# Substitutions in a minibinder against a Caulobacter segnis YdhG-like protein

The target is a YdhG-like domain-containing protein from Caulobacter segnis.

Target sequence: MVQSKATSVDDFMLEVSAERRPALDRLRALCLRTFGAEHELMAFGMPAYGPPKLPWIAFNSQKQHISLYAGQSALEAHADRLAGVDHGKGCVRWRRPEAMDFDLIAEMLEHVQARVRGA

Starting binder: SPLKKMLKLIKEINEEAIKASEKKEKKYLKLRDLANEIAEEDGDIYDAVEDVKDSIQSAVANSAVDISEVVAKLENAIEAEEAQ

Here is the predicted structure of the unmutated complex.
Amino acid sequence: MVQSKATSVDDFMLEVSAERRPALDRLRALCLRTFGAEHELMAFGMPAYGPPKLPWIAFNSQKQHISLYAGQSALEAHADRLAGVDHGKGCVRWRRPEAMDFDLIAEMLEHVQARVRGA
Amino acid sequence: SPLKKMLKLIKEINEEAIKASEKKEKKYLKLRDLANEIAEEDGDIYDAVEDVKDSIQSAVANSAVDISEVVAKLENAIEAEEAQ
């Protein structure tokens, strides 16, 4: 199911399809490396990183796509790399896991981390 | 201070958005269970319900992440002002 009842990211990952699981494992590993396990939680039915009520980022596996919610500042800073990629103002979407650009994703996560560390 | 008052209000707005999303999620889960019973007979209704749930979930997640960015900027400004 697109929306998870899982209470932990570990349990959420067990619900991810076999097709998407390796890509979401890799995305999770980047998030853990960037923000630390102490900031990992479930919010809005999806993995999230940051304070419980003000997460810095979140990602999900939805019916039509994988989503990363990295915020407007991160997406604007990487707008040239997002040309041709399905995205909104603050989220990026991939229909196929092989389309995910993990170098770009890592740069967006580092942008977000630099913002919150400067706090 | 005006900056600290803004930060408090923005955090309260985000908390309200999170609670609204959780409430909608609980109602959606009940609808999902009913839709699964119907989807054995009509998959189009289930797909439409899932599309709506995904859209609401995405909107709340986007809003919370955007607010966290504004909060961080305000906290930095307050910290810089107090350091002088």

All structures and binding outcomes here are computed predictions, and none has been measured experimentally.

## Around target Arg115 and Phe44

The starting binder is the first reference. E69A removes a glutamate in its second helix that hydrogen-bonds to target Ser73 and forms a salt bridge with target Arg115. Predicted affinity is much lower. The variant cannot be placed reliably on the target, so its contacts are unknown, but alanine may be too short to reach this surface.

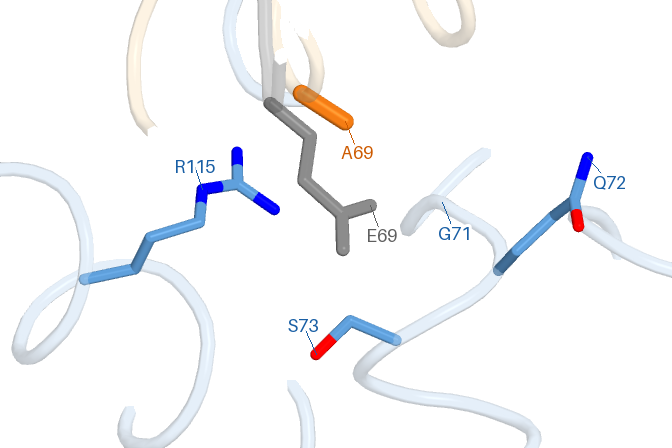
E69A is overlaid on the reference pose near target Ser73 and Arg115, with the old side chain gray, the new one orange and target residues blue. These views use one predicted model apiece and draw its polar contacts as dashes; only those that persist from model to model count as bonds in the text.

A64G removes the methyl group that binder Ala64 rests against target Phe44. This is expected to reduce affinity sharply, and no dependable binding arrangement emerges. Glycine probably both loses a hydrophobic contact and loosens the helix.

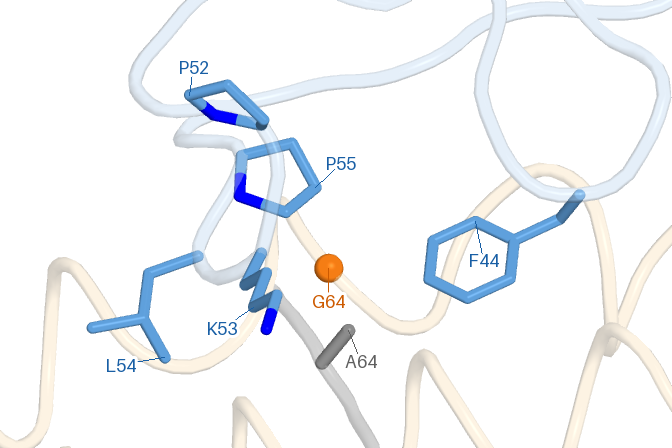
A64G is overlaid on the reference pose beside target Phe44 and Leu54.

## Target Lys53 and the first helix

E15D shortens a glutamate in the binder's first helix that has no consistent target contact. The variant is expected to be a much stronger binder and becomes the reference. Binder Asp15 forms a salt bridge with target Lys53, suggesting that the shorter side chain positions its charge better. This apparently outweighs lost contacts from binder Gln57 to target Met46 and Gln62, and from binder Asn62 to target Cys91.

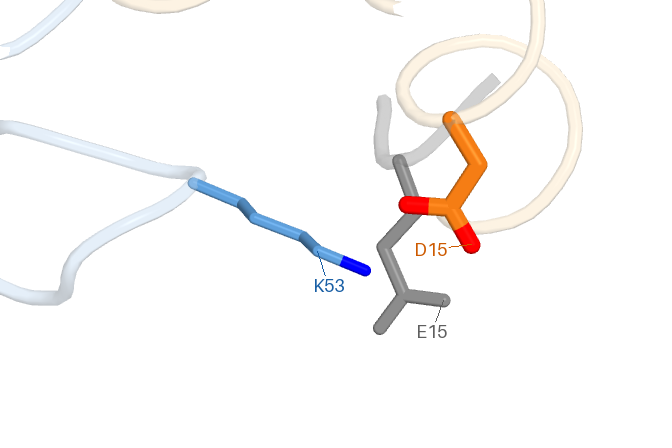
E15D is shown with target Lys53.

The next variant combines N14H, D15E and S58D. Binder Asn14 hydrogen-bonds to the backbone of target Lys53 and touches Leu54, binder Asp15 pairs with that lysine, and binder Ser58 hydrogen-bonds to target Gln62 and Tyr69. Predicted affinity falls. In the binder, His14 keeps its contacts, Glu15 loses the salt bridge, and Asp58 keeps the hydrogen bonds but stops packing against target Tyr69. Reversing E15D likely contributes.

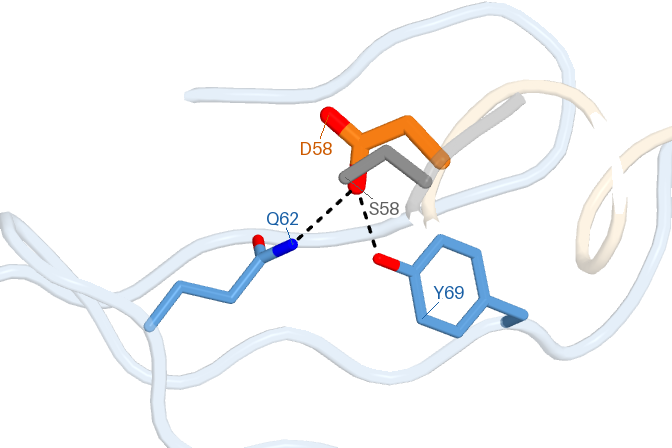
S58D is shown with target Gln62 and Tyr69.

## The second helix along the target's strands

Q57I, N62W and D66R come together. Binder Gln57 hydrogen-bonds to target Asn60 and the Phe44 backbone, binder Asn62 touches target Tyr69, and binder Asp66 hydrogen-bonds to target Gln72. The set is predicted to destabilize the complex. The isoleucine meets target Gln3 and Met46, the tryptophan lies against target Tyr69 and Gly90, and the arginine only grazes Gln72. The added packing may not repay the lost hydrogen bonds.

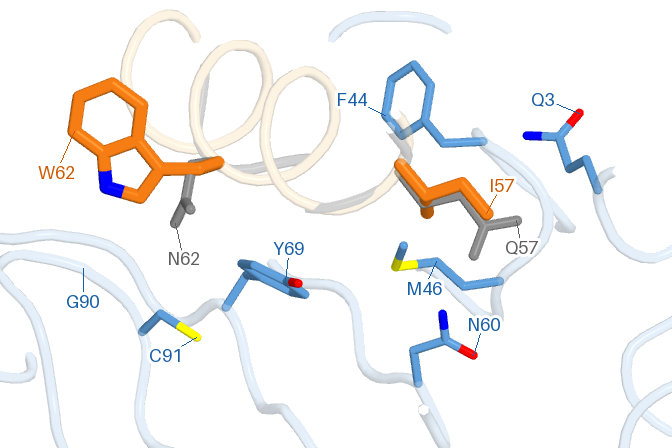
Q57I and N62W are shown among target Met46, Asn60, Tyr69 and Gly90.

S58M, V65F and D66T replace the binder's hydrogen-bonding Ser58 and Asp66, along with the valine that nestles among target Trp56, Ile57, Tyr69 and Ala70. A weaker binder is expected. The methionine merely rests against target Gln62, the threonine finds no lasting partner, and the phenylalanine reaches target Pro55 and Ala58 while leaving Ala70. Lost polar contacts or crowding could be responsible.

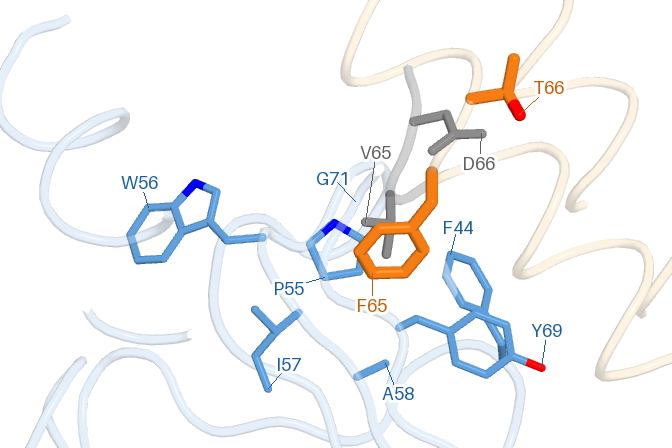
V65F and D66T are shown near target Trp56, Ile57 and Tyr69.

Y28R, D54K and S58T alter both helices. Binder Tyr28 brushes target Gln3, binder Asp54 hydrogen-bonds with target Gln62 and the Lys63 backbone, and binder Ser58 links target Gln62 and Tyr69. Predicted affinity drops steeply, and the binder's placement becomes uncertain. A new positive charge beside target Lys63 is one possible cause.

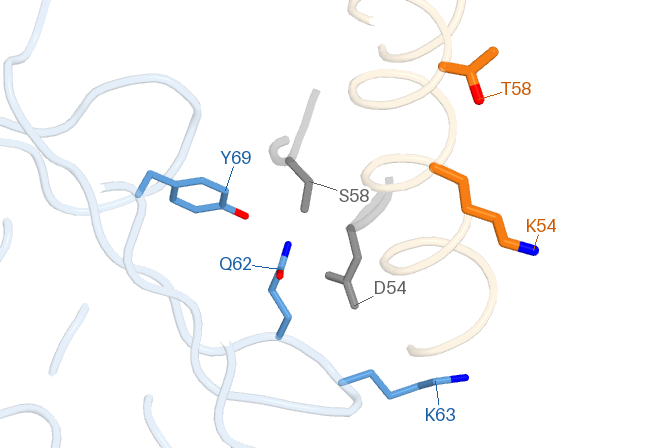
D54K and S58T are overlaid on the reference pose by target Gln62, Lys63 and Tyr69.

K53Q, A61V and E69I lie along the second helix. Binder Lys53 skims target Gln3, binder Ala61 sits against target Met46 and Tyr69, and binder Glu69 pairs with target Arg115 while contacting Gly71 and Gln72. The combination is expected to enhance affinity, and all three substitutions join E15D in the reference. The glutamine lies against target Val2 and Gln3, the valine additionally reaches target Phe44, and the isoleucine only brushes target Val112, Arg115 and Val116. Binder Tyr28 and Glu50 gain hydrogen bonds to the target's Met1 backbone, while binder Asp54 and Ser58 lose theirs to target Gln62. Fuller hydrophobic packing may help, though no single substitution can be credited.

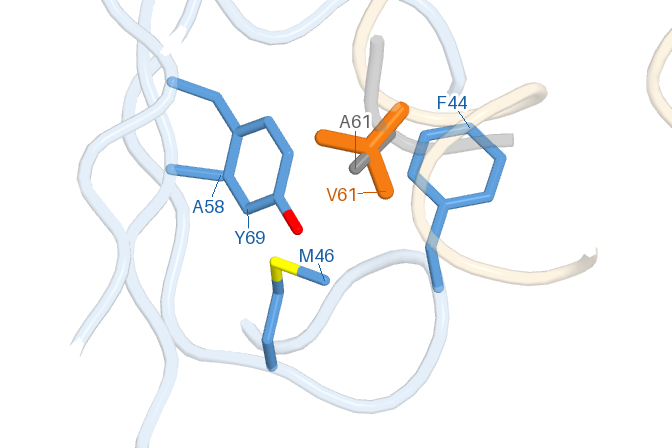
A61V is shown among target Phe44, Met46 and Tyr69.

I18A, D54E and S68A follow. Binder Ile18 lies against target Phe44 and Lys53, binder Asp54 now hardly reaches target Gln62 and Lys63, and binder Ser68 touches target Leu54 and Trp56 while hydrogen-bonding to the Pro55 backbone. The complex is predicted to be much less stable. Binder Glu54 meets target Val2 and Gln62, but binder Ala18 loses contact and Ala68 retains only the packing. Either truncation could account for the decline.

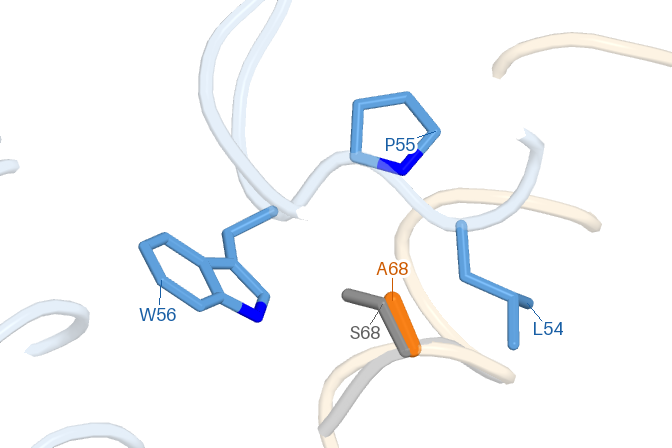
S68A is shown with target Leu54, Pro55 and Trp56.

N62D puts a charge where binder Asn62 leans on target Tyr69. Predicted affinity is essentially unchanged, and the reference stays. Aspartate makes the same contact, suggesting that shape matters more than charge here.

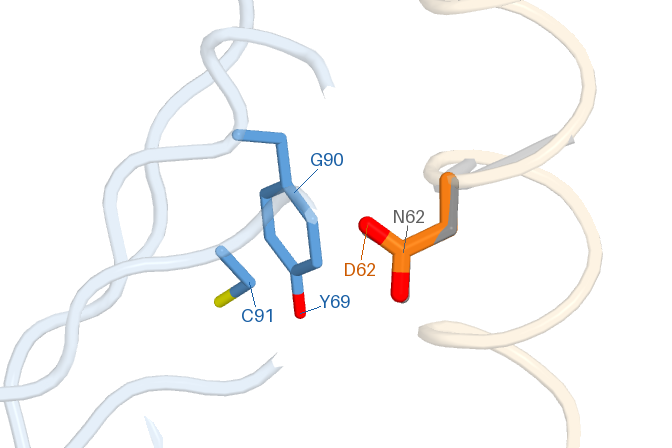
N62D is shown near target Tyr69, Gly90 and Cys91.

Q57M, S58N and N76K replace polar residues. Binder Gln57 contacts target Phe44, Met46 and Asn60, binder Ser58 hydrogen-bonds to target Tyr69, and binder Asn76 skims target Arg115 through Gly118. The variant is expected to bind about as well and is not carried forward. The binder shifts, with the methionine against target Phe44, Met46 and Tyr69, the new asparagine against target Gly90, and the lysine unengaged. New first-helix contacts with target Phe44 and Gln3 may offset the lost hydrogen bonds.

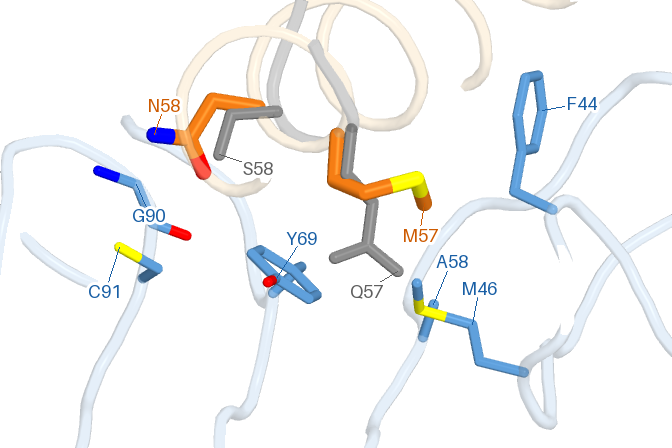
Q57M and S58N appear near target Phe44, Met46, Tyr69 and Gly90, with the old binder overlaid on the new pose.

## The target loop at Lys53 and Leu54

N14H, now alone, replaces the binder asparagine that hydrogen-bonds to the target's Lys53 backbone and touches Leu54. It is expected to reduce affinity. Histidine keeps both interactions, so its own contacts do not explain the result. The ring may disturb the wider fit, since binder Ile18, Tyr28 and Gln53 lose contacts with target Lys53, Met1 and Val2, respectively.

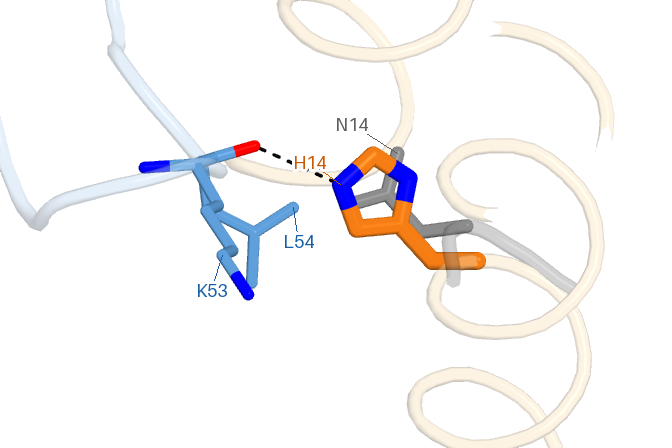
N14H is shown with target Lys53 and Leu54.

N14F puts phenylalanine in place of the same asparagine. Predicted affinity is far lower. The ring still touches target Leu54, but the losses seen with histidine recur and the hydrogen bond to target Lys53 also disappears, which plausibly explains the larger penalty.

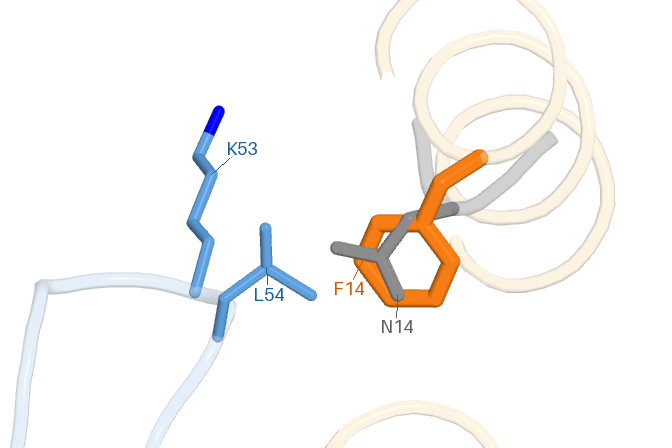
N14F is shown beside target Lys53 and Leu54.

## Around target Phe44, Trp56 and Tyr69

D15S, A64V and V65L change a binder aspartate now only grazing target Lys53, the alanine on target Phe44, and the valine by target Trp56 and Tyr69. A much weaker binder is expected. The serine has no regular partner, and both enlarged residues reach target Pro55. Binder Asn14 leaves target Leu54, and binder Gln57 loses its hydrogen bond to target Asn60. Extra bulk may disrupt a close fit.

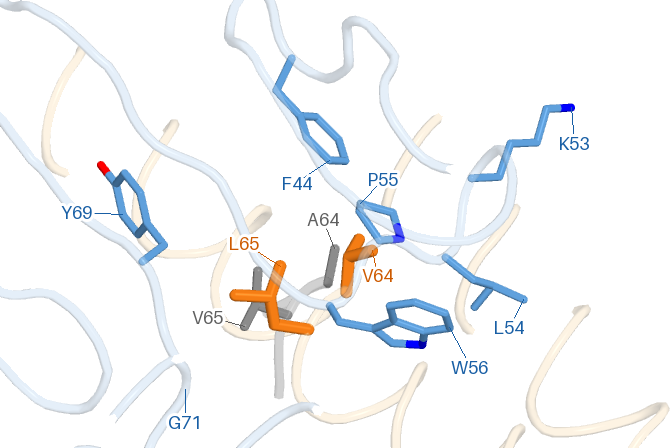
A64V and V65L are shown among target Phe44, Pro55, Trp56 and Tyr69.

I18D, S58K and A72L replace the binder isoleucine on target Phe44 and Lys53, the serine bonded to target Tyr69, and an alanine just reaching target Val116. They are predicted to destabilize the complex greatly. The leucine settles against target Val116 and Ala119, but the aspartate makes no sustained contact and the lysine scarcely meets Tyr69. Charged side chains probably suit these aromatic surfaces poorly.

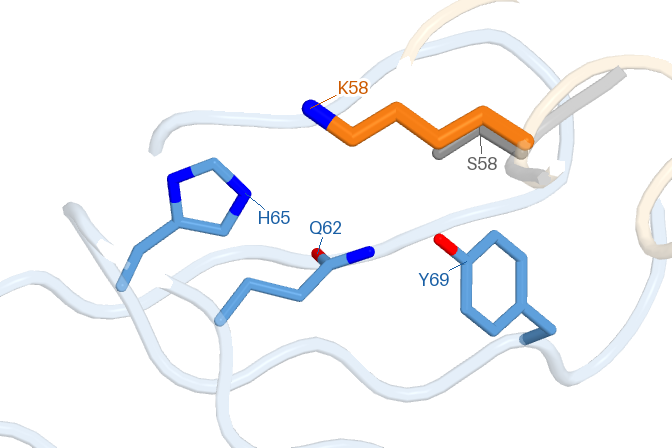
S58K is shown near target Gln62, His65 and Tyr69.

Q57Y, V65I and S68F enlarge the binder glutamine bonded to target Phe44 and Asn60, the valine by target Trp56 and Tyr69, and the serine bonded to target Pro55. Predicted affinity is much lower. The binder shifts, and both new rings pack against the target without the former hydrogen bonds, while the isoleucine retains only target Trp56. The larger side chains likely cannot fit the original arrangement.

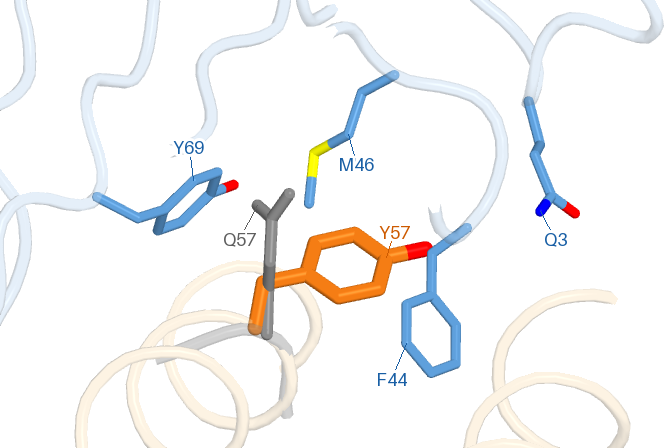
Q57Y appears near target Phe44, Met46 and Tyr69, with the old binder overlaid on the new pose.

## The whole interface

The best design carries E15D, K53Q, A61V and E69I, and its predicted affinity is much higher than that of the start.

Final binder: SPLKKMLKLIKEINDEAIKASEKKEKKYLKLRDLANEIAEEDGDIYDAVEDVQDSIQSAVVNSAVDISIVVAKLENAIEAEEAQ

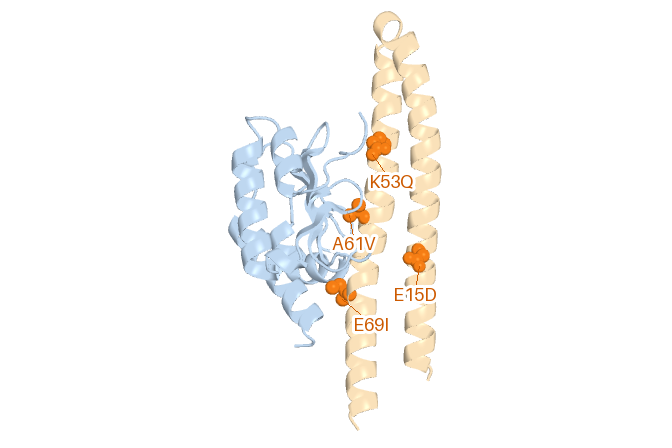
The final complex shows the target in pale blue, the binder in pale orange and the substituted side chains as orange spheres.

The predictions favor compact hydrophobic residues at the center, with binder Val60, Val61, Ala64 and Val65 covering target Phe44, Met46, Trp56 and Tyr69. Binder Ile18 adds packing against target Phe44, and binder Ile67 and Val71 against target Leu54.

Around this center they favor hydrogen-bonding side chains. Binder Asn14, Gln57 and Ser68 engage the target backbone, while binder Ser58 and Asp66 engage target Tyr69 and Gln72. Aspartate is preferred to glutamate at binder position 15, although its salt bridge does not persist in the final design. Binder position 62 accepts asparagine or aspartate, and position 69 can do without its charge, at least as isoleucine alongside Gln53 and Val61.

In the binder, the predictions disfavor glycine at 64, alanine at 69, and histidine or phenylalanine at 14. Less certainly, because these substitutions came in groups, they also disfavor shortening or charging Ile18, lysine at 54 or 58, and extra bulk at 64, 65 or 68.